# Nanobody design review: a Mortierellaceae thioredoxin domain-containing protein

An arginine sits on a strand of this target, between a lysine and a valine, at a site that also takes in a largely nonpolar helical surface. The target is a thioredoxin domain-containing protein from Mortierellaceae, possibly one domain of it, and the binder is a nanobody. All structures and outcomes here are computed, and none comes from an assay.

Target sequence: MVRDIKSLTEFQTLIASGRKIVVHFQKSLAEPCLRFVPKFEAFSQDHEGIEFVAVDIELLPEVARGAGIEAIPTVMAYDGKRVVHWHVGGGVDDLQYLIERFD

Starting nanobody: EVQLVESGGGLVQPGGSLRLSCAASGFTFISYAIAWFRQAPGKEREGVSGISIFLDSTYYADSVKGRFTISSDNAKNTVYLQMNSLRPEDTAVYYCARAKVPLSFSDYPSDYAYWGKGTLVTVSS

Computed backbone of the complex, before any changes:
Amino acid sequence: MVRDIKSLTEFQTLIASGRKIVVHFQKSLAEPCLRFVPKFEAFSQDHEGIEFVAVDIELLPEVARGAGIEAIPTVMAYDGKRVVHWHVGGGVDDLQYLIERFD
Amino acid sequence: EVQLVESGGGLVQPGGSLRLSCAASGFTFISYAIAWFRQAPGKEREGVSGISIFLDSTYYADSVKGRFTISSDNAKNTVYLQMNSLRPEDTAVYYCARAKVPLSFSDYPSDYAYWGKGTLVTVSS
């Protein structure tokens, strides 16, 4: 299940938790994200132990700007506070590769 | 051009204090973690302390907790390391560096780039 992040504080608290986290930076009405959202949701159902979250770059511009997001969809993997991998685009193969970077 | 310039090193007696500065330019200051590392003669470079303004987070190596404090002056794009209760084993060249990836925060030297030239701290009688 994908959790929608609602604030900068919520994002900061999640990253500080020390968990494995996969973040989808999105615009909710953009065509590439509309196609990717169902795939991301389905992928999250198959990978318990990883927290899957979404950040809407229009609702949380300070998070997007801080992360240097230049394109959507963009996916980032956190292992603790460390970004271990990221990619642009909504491919399931890219998601599989990304989660394999967790140790 | 990304630049990080360390200053504030010197010779100090055990128990003394020094404040190191890391002046940063050429990047969005709040987006990237900045960390201090040190290298003593014959030893590997090790993490000392780091700060991520965006993630509102700091870390300290166990060997310096309670003695060193990291802070920033965002208006001056400068990170400080206040070093108190200095010991001879704190003798090293101290480097600051910036994280390679925005919004990432770690104590691994391999996650950092744009290393400064270093500033020597010598703690000795």
């Amino acid at each position: 299940m994908v959790r929608d992040i609602k604030s900068l504080t919520e994002f900061q608290t999640l990253i500080a938790s020390g968990r494995k986290i996969v973040v989808h930076f999105q615009k909710s009405l953009a065509e590439p994200c509309l196609r990717f959202v169902p795939k991301f949701e389905a992928f999250s159902q198959d990978h318990e132990g990883i927290e899957f979250v979404a950040v809407d770059i229009e609702l949380l511009p300070e998070v997007a700007r801080g992360a240097g997001i230049e394109a959507i969809p963009t996916v980032m993997a956190y292992d603790g506070k460390r970004v271990v991998h990221w990619h642009v685009g909504g491919g399931v193969d890219d998601l599989q590769y990304l989660i394999e970077r967790f140790d | 051009e990304v630049q990080l310039v360390e200053s504030g090193g010197g010779l100090v007696q055990p128990g003394g204090s020094l404040r190191l500065s890391c002046a940063a330019s050429g990047f969005t200051f709040i987006s990237y973690a900045i960390a201090w590392f040190r290298q003593a003669p014959g030893k590997e470079r090790e993490g000392v302390s780091g700060i991520s303004i965006f993630l509102d987070s700091t870390y300290y190596a166990d060997s310096v907790k309670g003695r060193f404090t990291i802070s920033s002056d965002n208006a001056k794009n400068t990170v400080y390391l206040q070093m108190n209760s200095l010991r001879p084993e704190d003798t090293a060249v101290y480097y600051c560096a910036r994280a390679k990836v925005p919004l990432s925060f770690s104590d691994y030297p391999s996650d950092y780039a744009y290393w400064g030239k270093g500033t020597l701290v010598t703690v000795s009688s």

Numbering is sequential along each chain and follows no antibody scheme. Each variant is built on, and compared with, the best design so far.

## F54N

F54N is predicted to bind far worse. In CDR2, Phe54 rests against the target's helical Leu8, Phe11 and Val63, while its backbone hydrogen-bonds to Gln12. A small, polar asparagine probably cannot cover this patch, and the variant has no reliable pose.

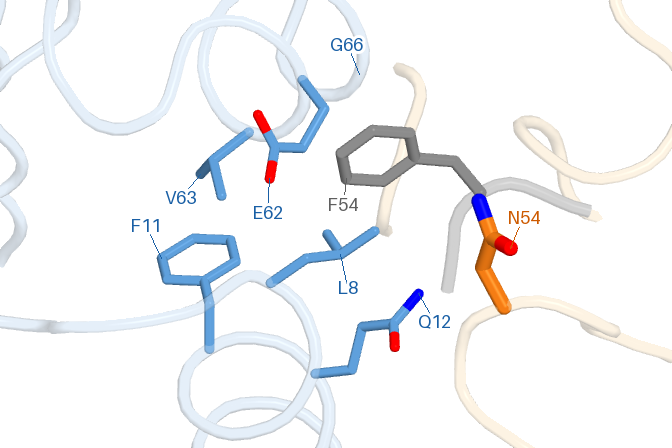
F54N near target Leu8, Phe11, Gln12 and Val63, with the old side chain gray, the new one orange and target residues blue. These views use one predicted model apiece and draw its polar contacts as dashes; the text follows the consensus of the predictions, so the two can differ.

## D56N, Y108R and P109I

Together, D56N, Y108R and P109I give a predicted gain and are carried forward. In CDR3, Arg108 lies against target Arg82 as the tyrosine did, and adds a salt bridge to target Asp103 that may offset the neighboring like charges. Binder positions 56 and 109 make no lasting target contact before or after, but no replacement can be credited alone.

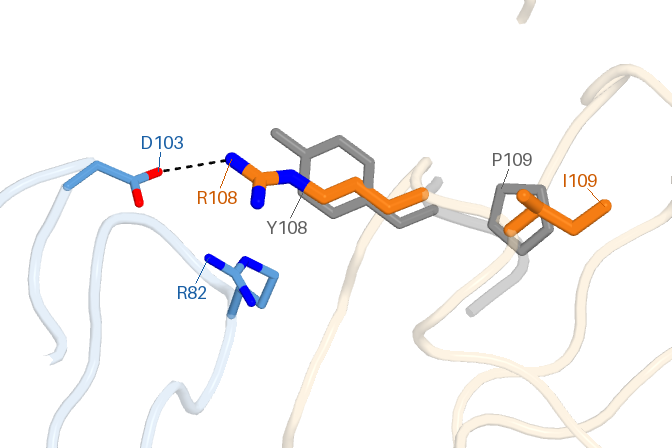
Y108R and P109I with target Arg82 and Asp103.

## R108I

R108I leaves predicted binding essentially unchanged, and Arg108 stays. Isoleucine still touches target Arg82 but gives up both the attraction to target Asp103 and the repulsion from Arg82, which may roughly cancel.

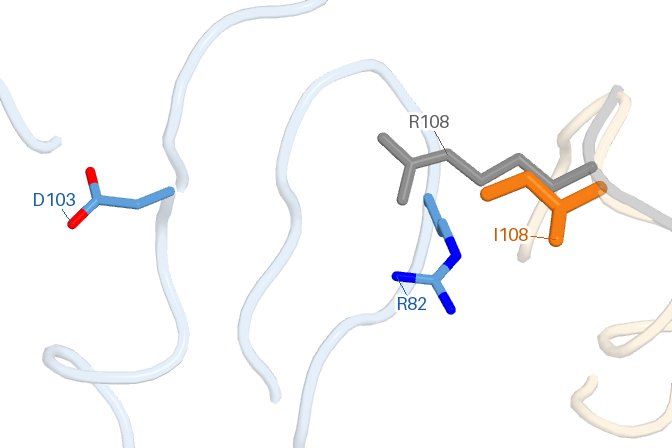
R108I with target Arg82 and Asp103.

## S104N

S104N brings a large predicted loss. Ser104 in CDR3 sits against target Val83 and hydrogen-bonds to its backbone. The variant cannot be placed with confidence, perhaps because the larger amide does not fit so near the strand.

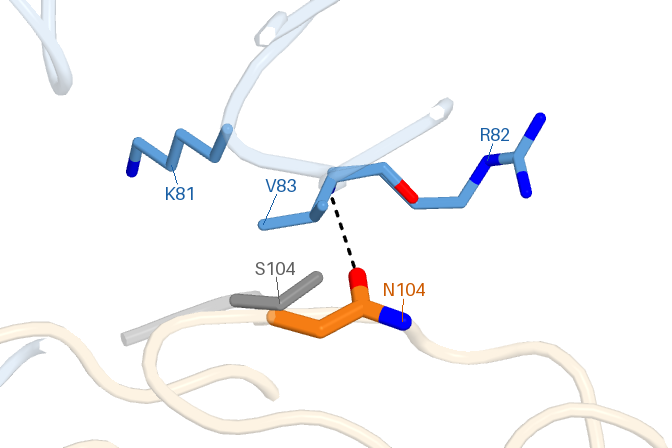
S104N beside target Lys81, Arg82 and Val83.

## S31N, L55M and L103D

The combination of S31N, L55M and L103D ranks far worse. Beforehand, Ser31 in CDR1 hydrogen-bonds to the backbone of target Gly66, Leu55 in CDR2 touches target Ile15 and Lys81, and Leu103 in CDR3 covers target Gly66 and Ala67. Burying an aspartate there could be costly, but there is no dependable pose to check.

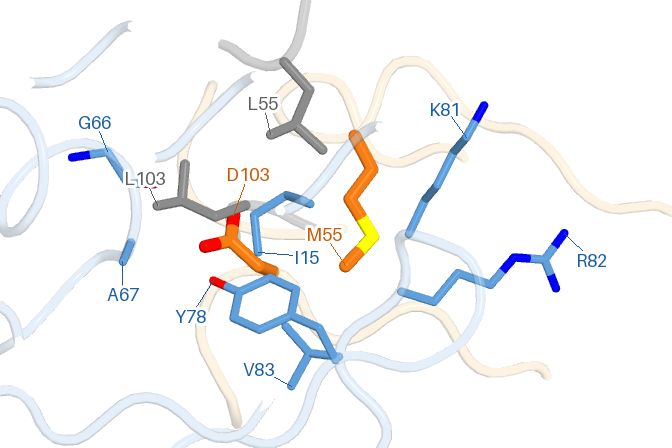
L103D and L55M with target Ile15, Gly66, Ala67, Tyr78 and Lys81.

## S104Q, S106E and R108D

With S104Q, S106E and R108D, predicted binding is sharply reduced. The variant, whose placement is uncertain, removes the serine that bonds to target Val83 and turns two residues touching target Arg82 into acids. Any attraction to Arg82 may be outweighed by crowding at binder position 104 or repulsion from target Asp103.

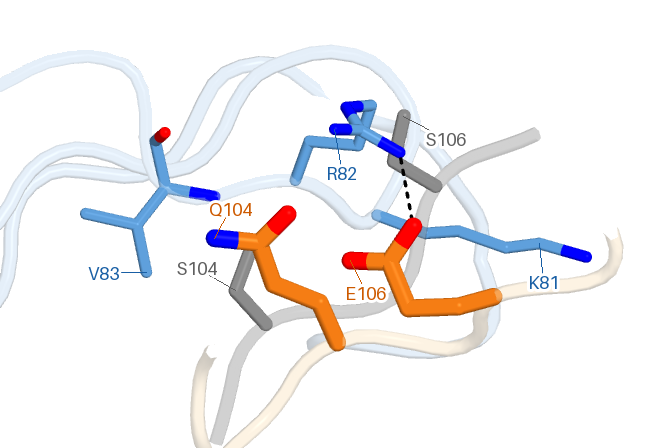
S104Q and S106E beside target Lys81, Arg82 and Val83.

## L55R, R108Q and D111W

The variant with L55R, R108Q and D111W is computed to be strongly unfavorable. It puts a charge where leucine meets target Ile15, and removes the salt bridges from binder Arg108 to target Asp103 and from binder Asp111 to target Arg82. Any of these could explain why no convincing complex emerges.

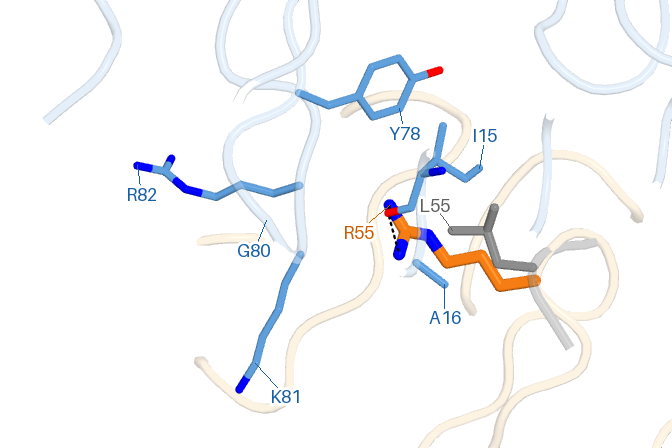
L55R near target Ile15, Ala16 and Lys81.

## D111V

D111V alone ranks far worse. Valine cannot reproduce the salt bridge between this CDR3 aspartate and target Arg82, and the pose becomes uncertain. The carboxylate appears to matter in this design, through that pairing or through the loop's shape.

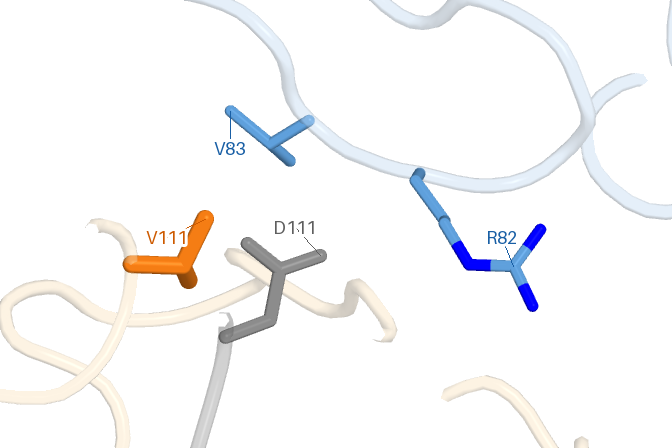
D111V with target Arg82 and Val83.

## S31Q, P102R and R108K

A large predicted loss follows S31Q, P102R and R108K. Binder Pro102 lies against target Ala67 and probably stiffens CDR3, which arginine would not. The other replacements alter the partners of target Gly66 and Asp103, and without a trustworthy pose the effects cannot be separated.

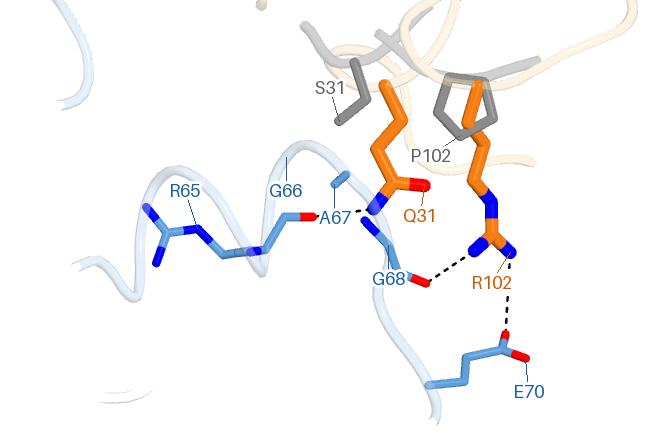
P102R and S31Q near target Arg65, Gly66 and Ala67.

## R108E

R108E is predicted to bind worse. Whereas arginine reaches target Arg82 and Asp103, glutamate keeps no stable target contact. Repulsion from Asp103 may hold it away, costing the packing that even isoleucine preserves.

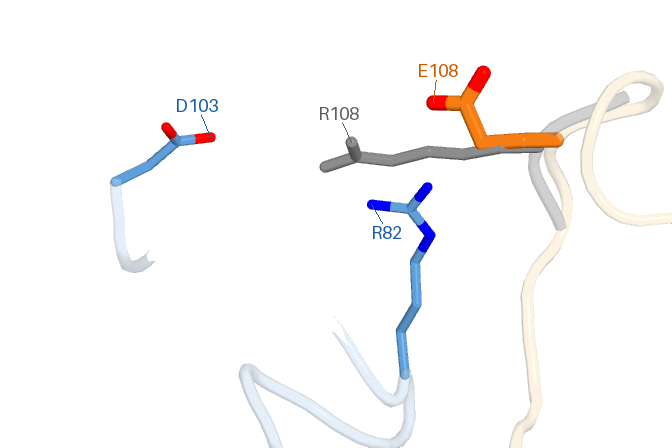
R108E with target Arg82 and Asp103.

## D111Y

D111Y greatly reduces predicted binding. A bulky, neutral ring replaces the charge paired with target Arg82, and no clear binding mode remains. As with valine, the missing carboxylate is a plausible cause.

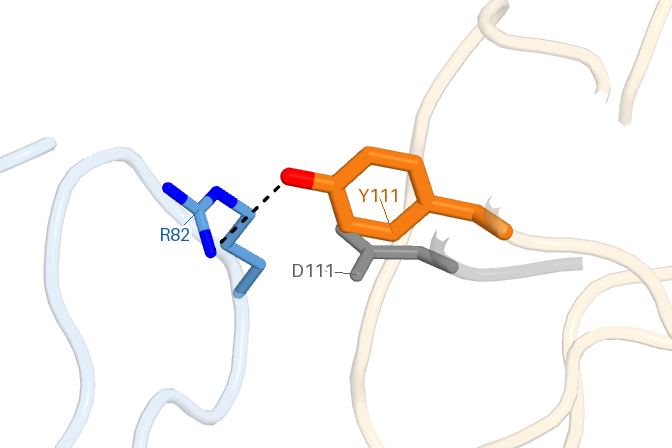
D111Y with target Arg82.

## S57F, S104F and D111Q

Combining S57F, S104F and D111Q is computed to be highly unfavorable. The serines hydrogen-bond to target Lys81 and Val83, respectively, which phenylalanine side chains cannot do, and glutamine offers target Arg82 no charge. The pose is unresolved, and each replacement may contribute.

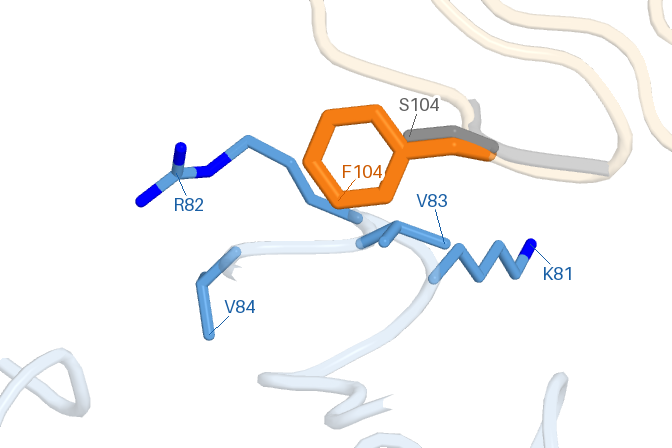
S104F, laid onto the earlier design's pose, beside target Lys81, Arg82 and Val83.

## V101L

V101L ranks about the same and is not kept. Both side chains reach target Val83 from CDR3, suggesting that this nonpolar contact has room for an extra carbon but gains little from it.

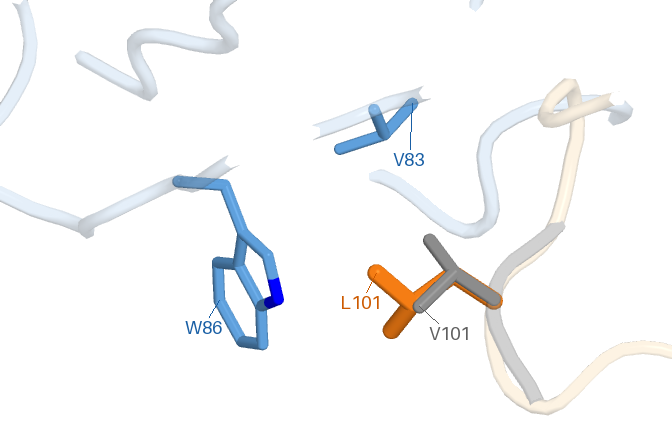
V101L with target Val83 and Trp86.

## S31E, S106L and R108L

Predicted binding falls steeply with S31E, S106L and R108L. The binder's original residues contact target Gly66, Arg82 and Asp103, while the new ones cannot be reliably located. Since position 108 tolerates isoleucine, the serine replacements seem the likelier causes.

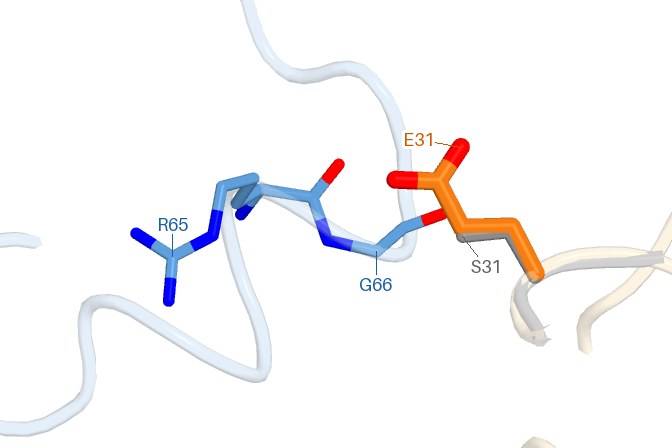
S31E, laid onto the earlier design's pose, near target Arg65 and Gly66.

## F54Y, P102V and R108F

F54Y, P102V and R108F together rank far worse. Tyrosine adds a hydroxyl by the target's nonpolar Leu8 and Phe11, valine removes the proline ring by target Ala67, and phenylalanine cannot pair with target Asp103. No credible pose shows which matters most.

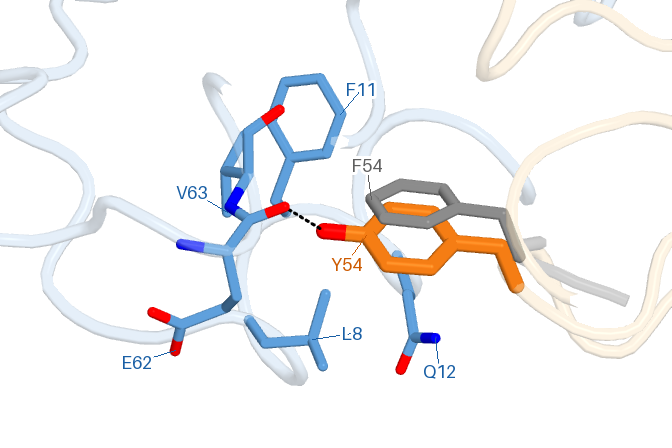
F54Y near target Leu8, Phe11, Gln12 and Val63.

## D111R

D111R produces a large predicted loss. It puts a positive charge in place of the partner of target Arg82, leaving the complex poorly defined. Repulsion may contribute, although the neutral replacements suggest that losing aspartate is enough.

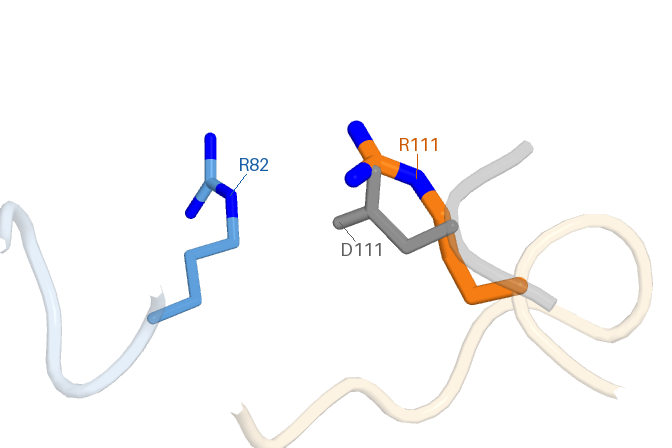
D111R with target Arg82.

## S31R, F105L and S110E

With S31R, F105L and S110E, predicted binding is improved, and all three are carried forward. Arg31 keeps the hydrogen bond to the backbone of target Gly66, Leu105 keeps the packing and backbone pairing with target Lys81, and position 110 still has no lasting target contact.

Elsewhere, target Lys81 trades its hydrogen bond with binder Ser57 for one with the backbone of binder Thr58. Phe54 loses contact with target Phe11, and Asp111 loses its salt bridge to target Arg82, so that bridge is apparently dispensable here. These contacts do not readily explain the gain.

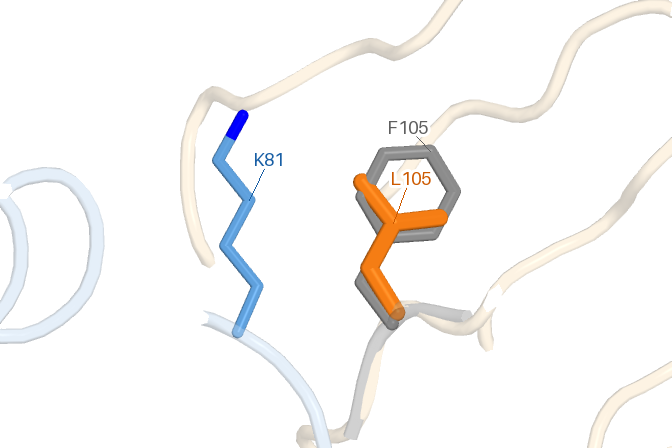
F105L beside target Lys81.

## L103G

L103G is predicted to bind far better and is kept. Leucine's packing against target Gly66 and Ala67 gives way to a hydrogen bond between the backbones of binder Gly103 and target Gly66, while the bond to target Tyr78 persists. Glycine's small size and flexibility probably let CDR3 settle closer to the helix.

Nearby contacts shift too. Binder Phe54 regains target Phe11 and reaches Gly66, and binder Arg31 moves its hydrogen bond to the backbone of target Arg65.

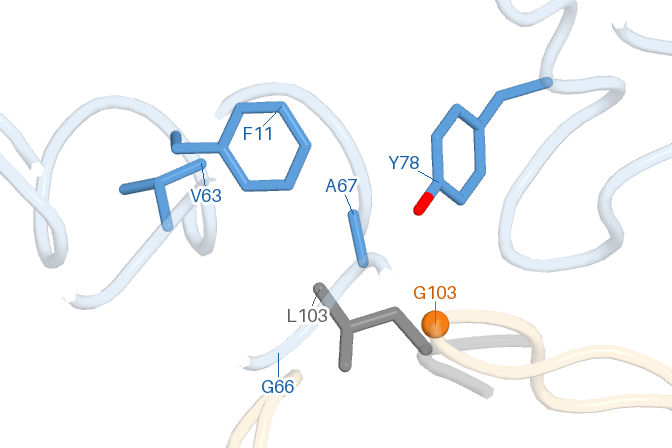
L103G with target Phe11, Val63, Gly66, Ala67 and Tyr78.

## R31D, G103A and L105D

The variant with R31D, G103A and L105D ranks worse and is set aside. Binder Asp31 and Asp105 form salt bridges with target Arg65 and Lys81, respectively, and Asp111 pairs with target Arg82 again. However, Ala103 touches target Ala67 and lacks the backbone bond to Gly66, while binder Phe54 and Pro102 lose target Ala67 and Gly68, respectively. Even a methyl group may obstruct the close fit, though alanine is not tested alone.

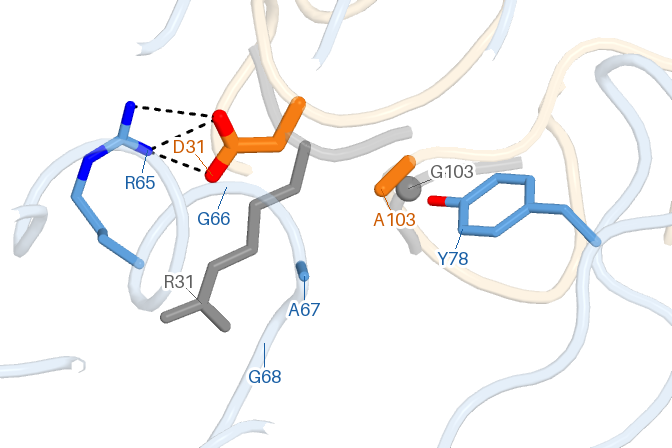
G103A and R31D near target Arg65, Gly66, Ala67 and Tyr78.

## The resulting design

The best design overall carries S31R, D56N, L103G, F105L, Y108R, P109I and S110E. It is predicted to bind far better than the start, with a confidently modelled interface.

Final nanobody: EVQLVESGGGLVQPGGSLRLSCAASGFTFIRYAIAWFRQAPGKEREGVSGISIFLNSTYYADSVKGRFTISSDNAKNTVYLQMNSLRPEDTAVYYCARAKVPGSLSDRIEDYAYWGKGTLVTVSS

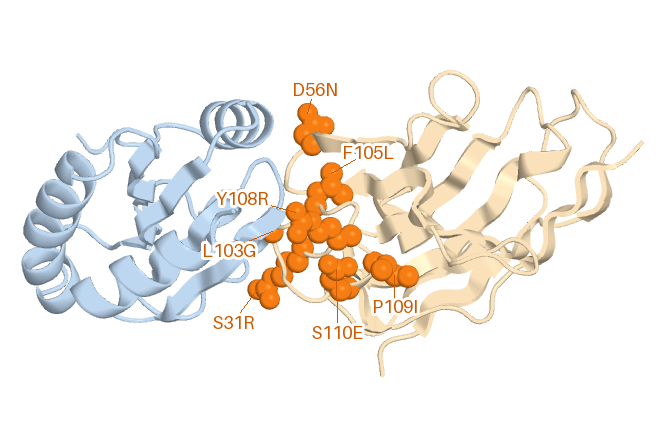
The final complex, with the target pale blue, the binder pale orange and side chains that differ from the start as orange spheres.

## What this target wants from a binder

At the target's helices, the predictions favor nonpolar packing and a close backbone fit. Binder Phe54 covers target Leu8, Phe11, Val63, Gly66 and Ala67, supported by binder Leu55 and Pro102. Glycine at binder position 103, bonded to target Gly66 and Tyr78, gives the only predicted gain traced to a single replacement.

Along target Lys81 to Val83, they favor a small hydrogen-bonding serine at binder position 104 and backbone bonds from positions 58 and 105. Position 101 accepts valine or leucine, and position 108 accepts arginine or isoleucine against target Arg82. Binder Asp111 is worth retaining, since every replacement tried ranks far worse, although its salt bridge is absent from the final model.

The predictions disfavor asparagine at binder position 54, larger residues at 104, glutamate at 108 and probably added bulk at 103. Extra salt bridges do not ensure a predicted gain when the close fit against the helix is lost.